Designing a minibinder for the chi subunit of DNA polymerase III

The target is the chi subunit of DNA polymerase III from Gammaproteobacteria.

Target sequence: MTQVDFYVLPETTSEARWLFACRLIEKVQRMGMDILVAVDNPEQAREFDELLWTFKPESFIPHQLLDIQQPAPVQITYNQESGNHQGLLLNLSSGIPPYFDRFARLSEIVIQEEKALKTSRERFSFYKGRGYPIETRKL

Starting minibinder: QALSASEREARRAATREQVLALLESPEYREPARSQDALTRNELRAAFKLEIIRQGGDRDDLRTLIRTLREYWASQ

The two are predicted to dock like this:
Amino acid sequence: MTQVDFYVLPETTSEARWLFACRLIEKVQRMGMDILVAVDNPEQAREFDELLWTFKPESFIPHQLLDIQQPAPVQITYNQESGNHQGLLLNLSSGIPPYFDRFARLSEIVIQEEKALKTSRERFSFYKGRGYPIETRKL
Amino acid sequence: QALSASEREARRAATREQVLALLESPEYREPARSQDALTRNELRAAFKLEIIRQGGDRDDLRTLIRTLREYWASQ
């Protein structure tokens, strides 16, 4: 059953959320878990891909946009396709990916911005109401 | 110690010119024209190493990645 983690940041900006996501990906990828990153559109996918290249000069995380022909341990999707990964789903999208329960772990990252807090509370209620195990990690 | 806005702009221009020159160098010219996603990622990694080795910072890496994106979009 998917383990859900909510990372509650003190910051208020989407930039902080994405930087935390990059650090989480680096840590988890080093542990050998495959990772799917869900975003909303091709522009966000490109921007997050660029951030993974640039957020930490010494970090070389093997990653690709979702591509059936050329797998990588970290993949980025924007179109409700999940590929073959089953490890960590990192949800940077505006919704709950319908395939989330195929993953061993699901991570949500919460910033202190009014709309983001509302969305995060709705997602928490959704997972809790369906009996998924949830841990909240305040940072 | 921080660079001024005009110094940052000049550094970005220099980095862009370096990246474009690498793309036309004998070592990289052939793979630079590839449409293959894996080949393109190998170039990103190789050029990132070049920038880091010369003391480049996050802004230089951002310039690198954006220059490559623009180059391949023009192909």

Every structure and every change in binding described here comes from a computer model, not from measurement.

What happens with R44Y + A45M, neighboring changes in the binder's third helix? The pair is expected to hurt binding badly. In the starting design, Arg44 rests against the target's Trp53, and Ala45 against both Trp53 and Phe60. The mutant has no reliable modelled placement on the target, so we cannot inspect its contacts or say which change is responsible.

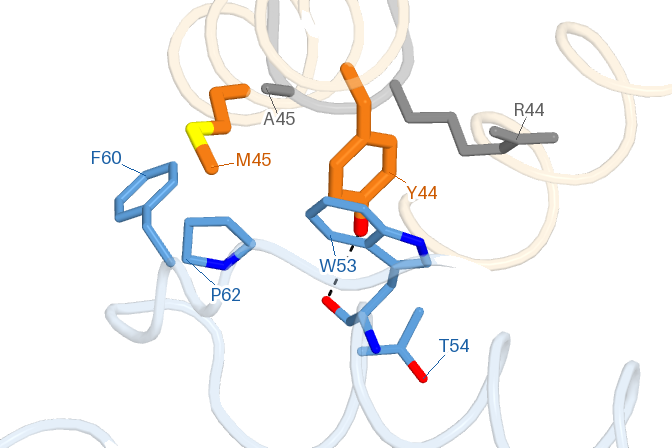
R44Y + A45M near the target's Trp53, Thr54, Phe60 and Pro62, with old side chains in gray, new ones in orange and target residues in blue. Only one of the repeated predictions is pictured each time, with dashes for its possible hydrogen bonds; the description keeps to bonds found in a majority of the models.

How does N41M fare, a turn earlier on that helix? It is predicted to be harmful. The binder's Asn41 lies against the target's Trp53 and hydrogen-bonds to the backbone of His63. Methionine keeps Trp53 and reaches Pro62 but gives up the hydrogen bond, apparently a poor exchange in this setting.

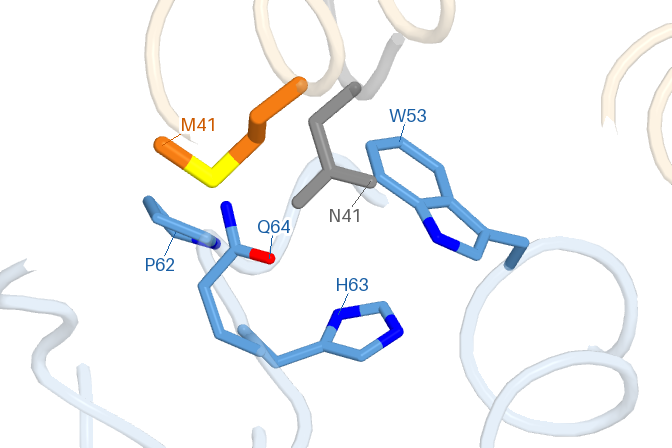
N41M beside the target's Trp53, Pro62, His63 and Gln64.

What about I65Q, in the binder's fourth helix? This is expected to hurt a great deal. Ile65 sits against the target's Glu50 and Trp53, whereas the mutant cannot be positioned with confidence. A polar amide is probably a poor substitute for a branched hydrocarbon beside the tryptophan ring.

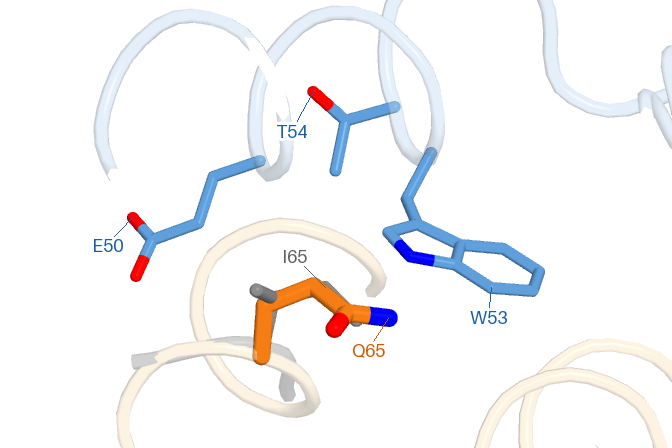
I65Q with the target's Glu50, Trp53 and Thr54.

And L61K, one turn back? It is predicted to be very harmful. The binder's Leu61 covers the target's Thr54 and Pro57, and with lysine no dependable complex emerges. The likely difficulty is a long, charged side chain in a snug, largely nonpolar spot.

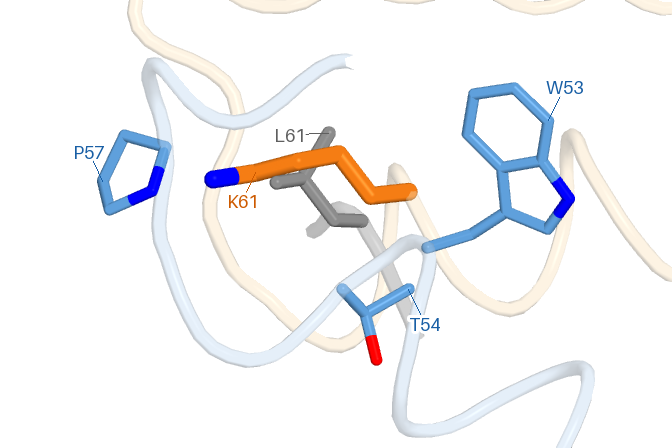
L61K with the target's Trp53, Thr54 and Pro57.

What does D36N do in the loop before the third helix? The change is predicted to be harmless, though no improvement. The binder's Asp36 hydrogen-bonds to the target's Gln70, which asparagine only grazes, so that bond seems to matter little. The starting sequence remains the best design so far.

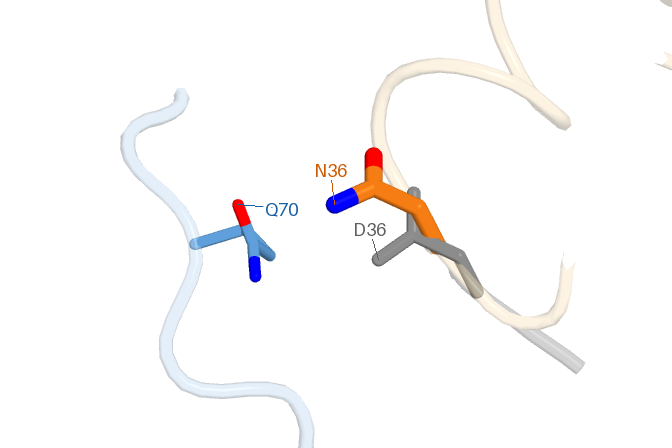
D36N next to the target's Gln70.

Next door, at the start of the third helix, what comes of A37T? We should expect it to hurt. The binder's Ala37 scarcely reaches the target's Gln64 and Gln70, while threonine presses against both. The added contact does not explain the setback, although threonine's weaker preference for helices might contribute.

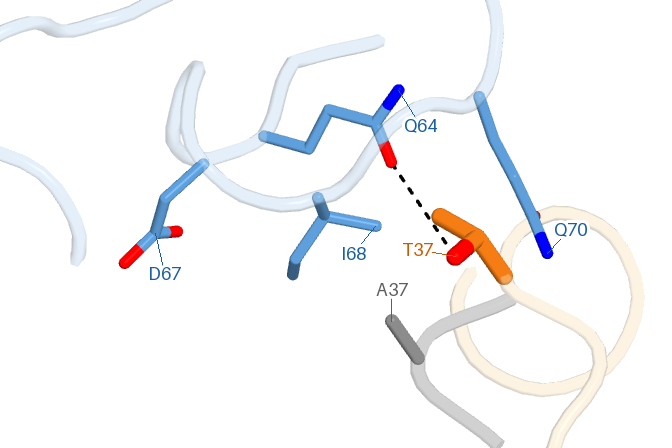
A37T among the target's Gln64, Asp67, Ile68 and Gln70.

How does K48L play out, further along the third helix? The prediction is that it is harmful. The binder's Lys48 lays its hydrocarbon stem against the target's Pro57 and Phe60 and hydrogen-bonds to the backbone of Trp53 and Ser59. Leucine touches only Trp53, and its side chain cannot donate a hydrogen bond. The binder's Ala45, Ile52 and Arg58 also lose some packing, suggesting that the lysine helps seat the surrounding surface.

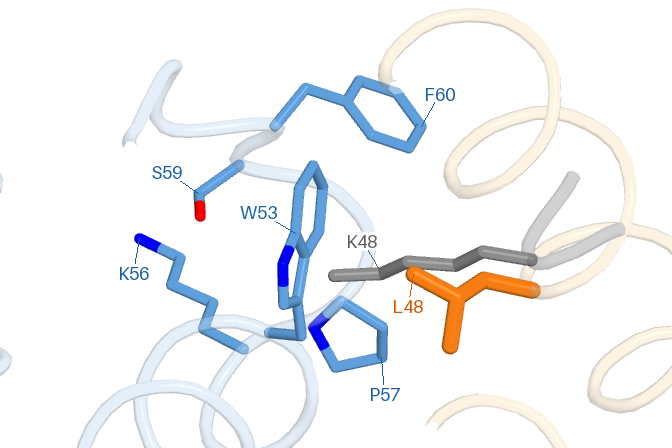
K48L with the target's Trp53, Lys56, Pro57, Ser59 and Phe60.

What do we get from A45M + I52V, both in the third helix? Together they are expected to help, and this mutant becomes the best design so far. The binder's Met45 keeps the target's Trp53 and reaches Pro62 in place of Phe60. The smaller Val52 holds on to Pro57 but leaves Phe60, while the binder's Asn41 comes off Trp53. A flexible, nonpolar methionine plausibly suits this patch of rings, but neither change can be credited alone.

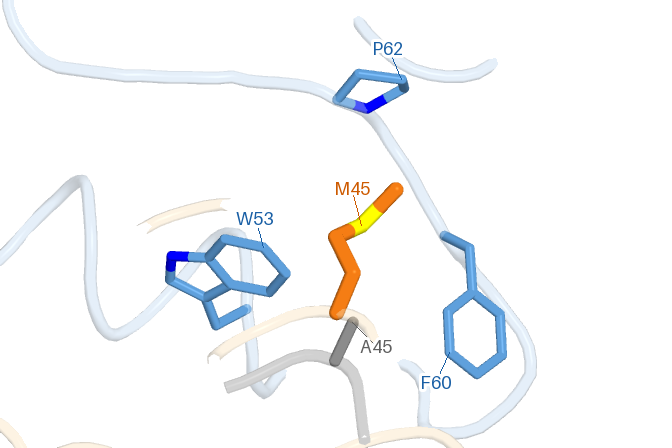
A45M, one of the paired changes, with the target's Trp53, Phe60 and Pro62.

With Met45 and Val52 in place, what is the effect of K48I? It is predicted to be harmful. Isoleucine meets the target's Trp53 and Pro57, but lacks the lysine's contact with Phe60 and its backbone hydrogen bonds. As with leucine, nonpolar bulk seems unable to replace a long side chain with a hydrogen-bonding tip.

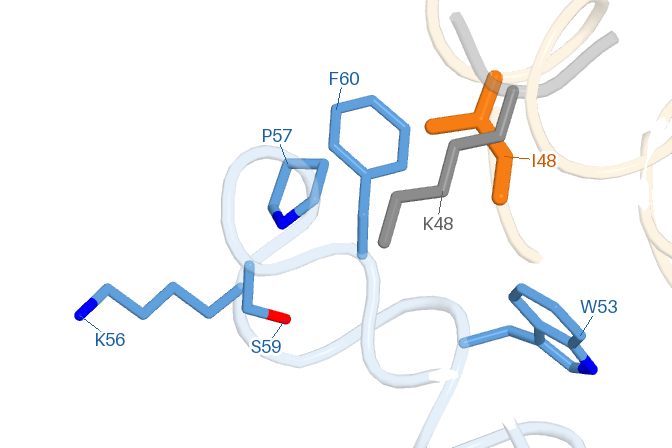
K48I with the target's Trp53, Lys56, Pro57, Ser59 and Phe60.

What about D57W, in the binder loop leading into the fourth helix? It is expected to hurt. The binder's Asp57 just brushes the target's Pro57, and tryptophan finds no lasting partner. Meanwhile the binder's Arg58 loses its packing against the target's Phe55 and Pro57 and a hydrogen bond to the Thr54 backbone. Aspartate often caps the start of a helix, so the harm may come through local shape.

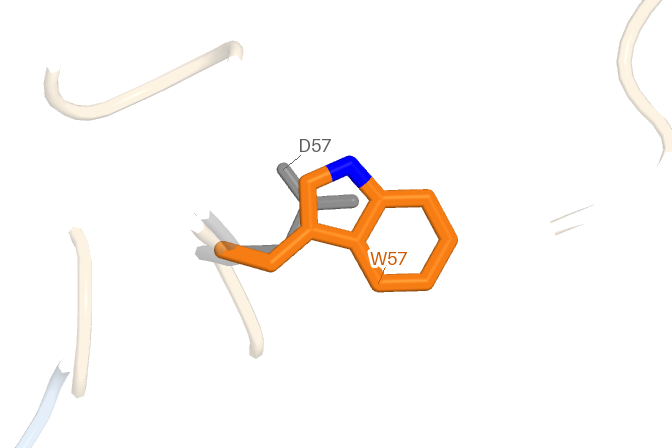
D57W, with no target residue near enough to be drawn.

How does R44Y behave as a single change to the best design so far? It is predicted to be severely harmful. Tyrosine keeps the arginine's contact with the target's Trp53 and even adds a hydrogen bond to its backbone. But on the binder's fourth helix, Arg66 stops packing against the target's Glu50, and Arg69 loses both its salt bridge to Glu50 and its packing against Arg46. The rigid ring may shift how the helices sit, and could account for the poor showing of R44Y + A45M.

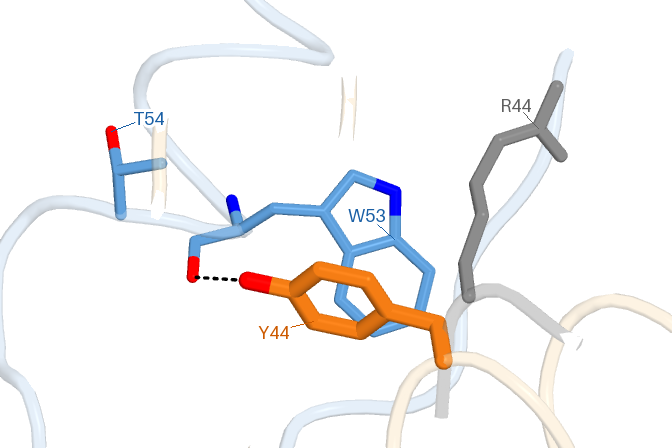
R44Y beside the target's Trp53 and Thr54.

Back on the fourth helix, what does L61W bring? This mutant is expected to hurt binding substantially. Tryptophan retains the leucine's contacts with the target's Thr54 and Pro57 and adds Lys56, while the binder's Arg58 moves from Pro57 toward Thr54. The contacts alone do not explain so large a drop, but together with the lysine result it suggests limited room here.

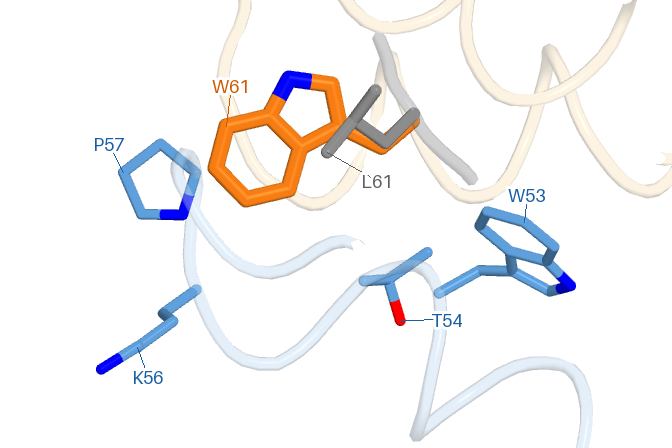
L61W with the target's Trp53, Thr54, Lys56 and Pro57.

And A37P, at the head of the third helix? The change is predicted to be harmless but brings no gain, so alanine stays. The binder's Ala37 now skims the target's Gln64 and Asp67, and proline skims only Gln64. Proline is often tolerated in a helix's first turn, which may be why so little happens.

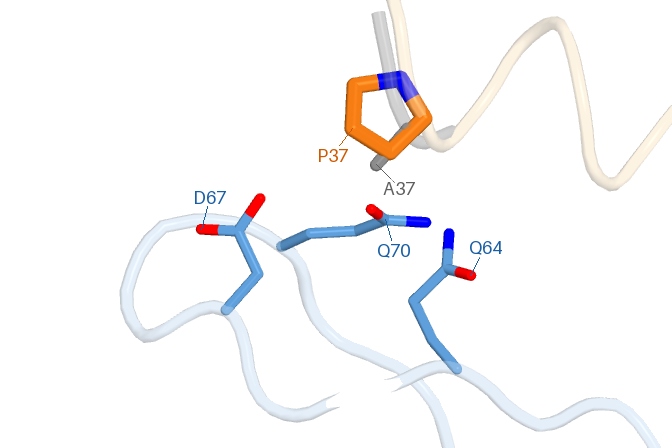
A37P near the target's Gln64, Asp67 and Gln70.

What does N41M do now that the binder carries Met45 and Val52? Here it is predicted to be helpful, and the mutant becomes the best design so far. In this background Asn41 offers only its hydrogen bond to the backbone of the target's His63, whereas methionine spreads over Trp53, Pro62 and Gln64. The binder's Ala37 and Lys48 also gain hydrogen bonds, to the target's Gln64 and Lys56 respectively. Perhaps the exchange now pays because asparagine had already left Trp53: the same change can have opposite effects with different neighbors.

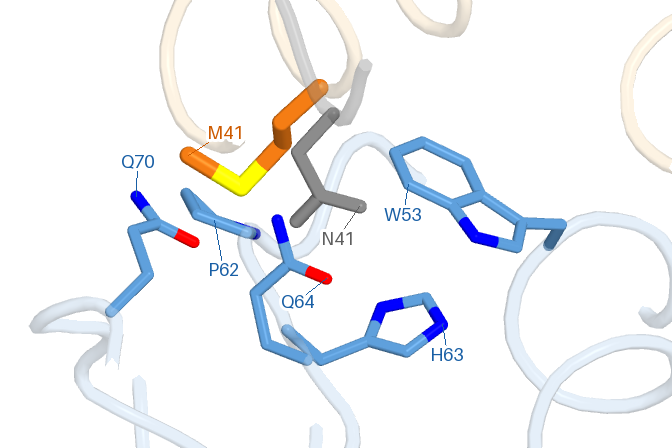
N41M with the target's Trp53, Pro62, His63, Gln64 and Gln70.

What follows from M41Y + R66E, in the third and fourth helices? The combination is expected to hurt. Tyrosine keeps the target's Trp53 and Gln64 but misses Pro62. The binder's Arg66 forms a salt bridge with the target's Glu50, whereas glutamate shares that residue's negative charge and makes no stable contact. Either change could be responsible.

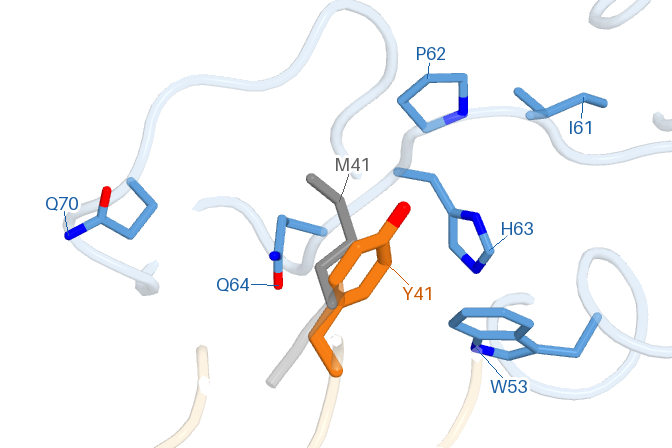
M41Y, one of the paired changes, with the target's Trp53, Ile61, Pro62, His63, Gln64 and Gln70.

How about M41W on its own? It is predicted to be harmful. Tryptophan matches methionine's contacts with the target's Trp53, Pro62 and Gln64, and hydrogen-bonds to the His63 backbone. Yet the hydrogen bonds that the binder's Ala37 and Lys48 gained with Met41 disappear, as they do in the tyrosine mutant. A flexible chain may fit here with less disturbance than a broad ring.

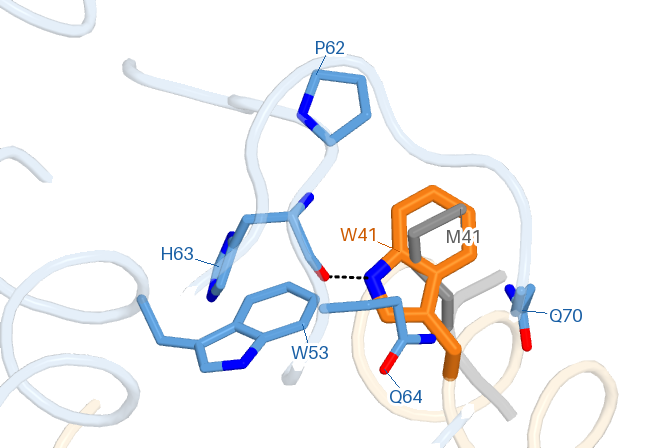
M41W with the target's Trp53, Pro62, His63, Gln64 and Gln70.

What is the result of A37F + I65T, again in the third and fourth helices? These changes are expected to hurt heavily. In the best design so far, Ala37 nestles against the target's Ile68 and Gln70 with its backbone bonded to Gln64, and Ile65 lies against Glu50 and Trp53. The mutant has no trustworthy modelled arrangement. Losing the isoleucine echoes I65Q, but the bulky phenylalanine may share the blame.

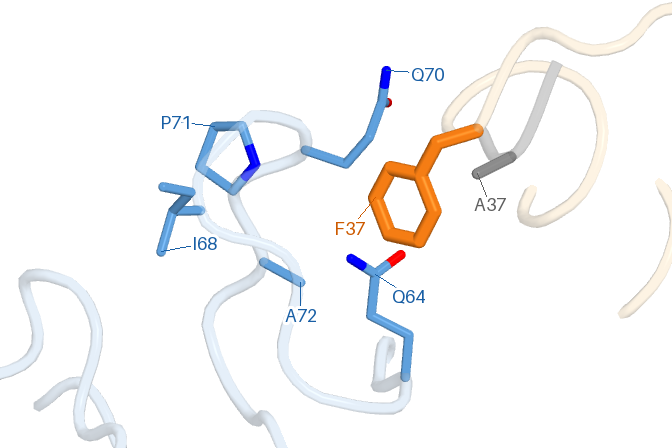
A37F, one of the paired changes, with the target's Gln64, Ile68, Gln70, Pro71 and Ala72.

Where does R58Q lead, at the start of the fourth helix? It is expected to help, giving a new best design so far. Like arginine, glutamine hydrogen-bonds to the backbone of the target's Thr54, but it packs against Thr54 itself instead of Phe55. A shorter, neutral side chain may hold that bond more easily, and the design improves even though the binder's Ala37 loses its bond to Gln64.

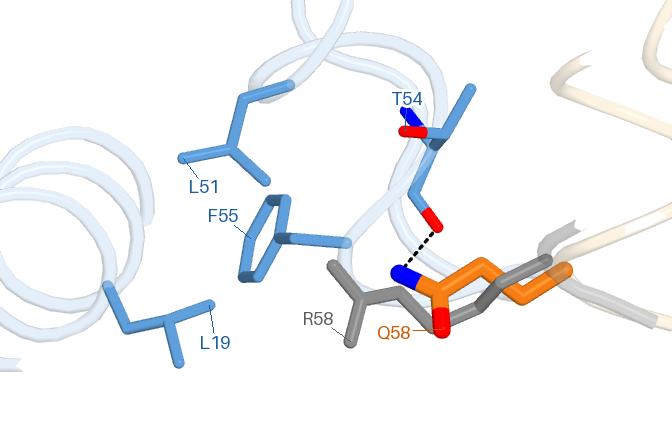
R58Q with the target's Leu19, Leu51, Thr54 and Phe55.

What does L61V do, a turn further on? It is predicted to be helpful, and it is kept. Valine stays on the target's Thr54 but gives up the leucine's contact with Pro57. The binder's Lys48 now packs against the target's Trp53 and drops its bond to the Lys56 backbone. A smaller nonpolar group may let the surfaces settle together, consistent with the poor results for lysine and tryptophan here.

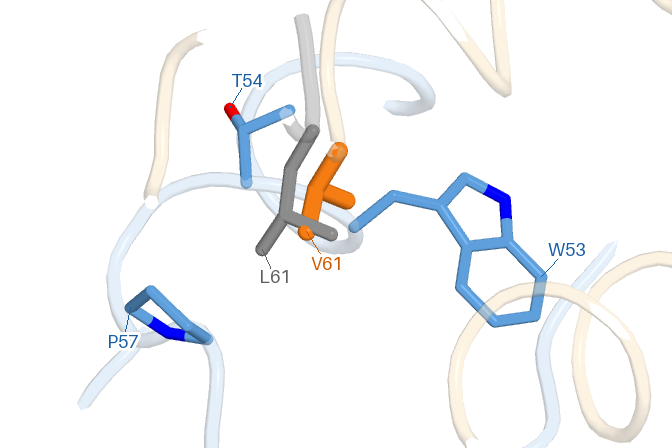
L61V with the target's Trp53, Thr54 and Pro57.

The best design overall carries N41M + A45M + I52V + R58Q + L61V. It has a confidently modelled interface and is predicted to bind far better than the starting design.

Final sequence: QALSASEREARRAATREQVLALLESPEYREPARSQDALTRMELRMAFKLEIVRQGGDQDDVRTLIRTLREYWASQ

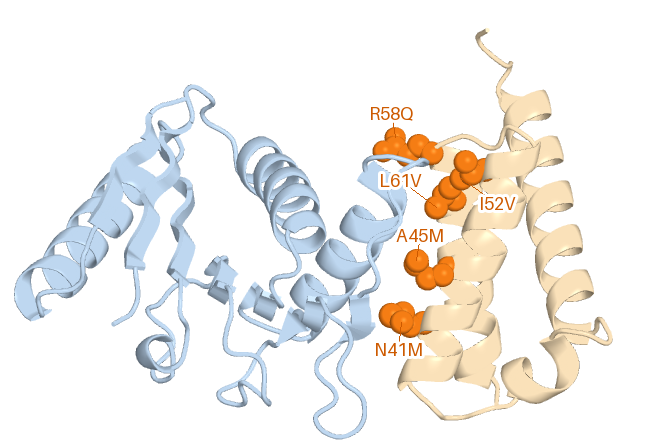
The final complex, with the target in pale blue, the binder in pale orange and side chains that differ from the start as orange spheres.

So what does this target want from a binder? The predictions favor well-fitted nonpolar cover over its Trp53, Pro57, Phe60 and Pro62. In the final binder, this comes from flexible methionines at 41 and 45, Leu49, Val52 and Ile65, with Met41 favored only once Met45 and Val52 are present. They favor keeping the binder's Arg44 against Trp53, and Lys48 for its hydrogen bonds to the target backbone. At the target's Thr54, they favor a neutral hydrogen-bonding glutamine at binder position 58 and a compact valine at 61. The binder's Arg66 and Arg69 remain paired with the target's Glu50, though neither is tested alone.

The predictions argue against aromatic rings at binder positions 41, 44, 57 and 61, leucine or isoleucine at 48, lysine at 61 and polar replacements at 65. At the edge of the interface, Asn36 and Pro37 are tolerated, but Thr37 is not. Throughout, they favor side chains that fit alongside their neighbors over those that merely touch more of the target.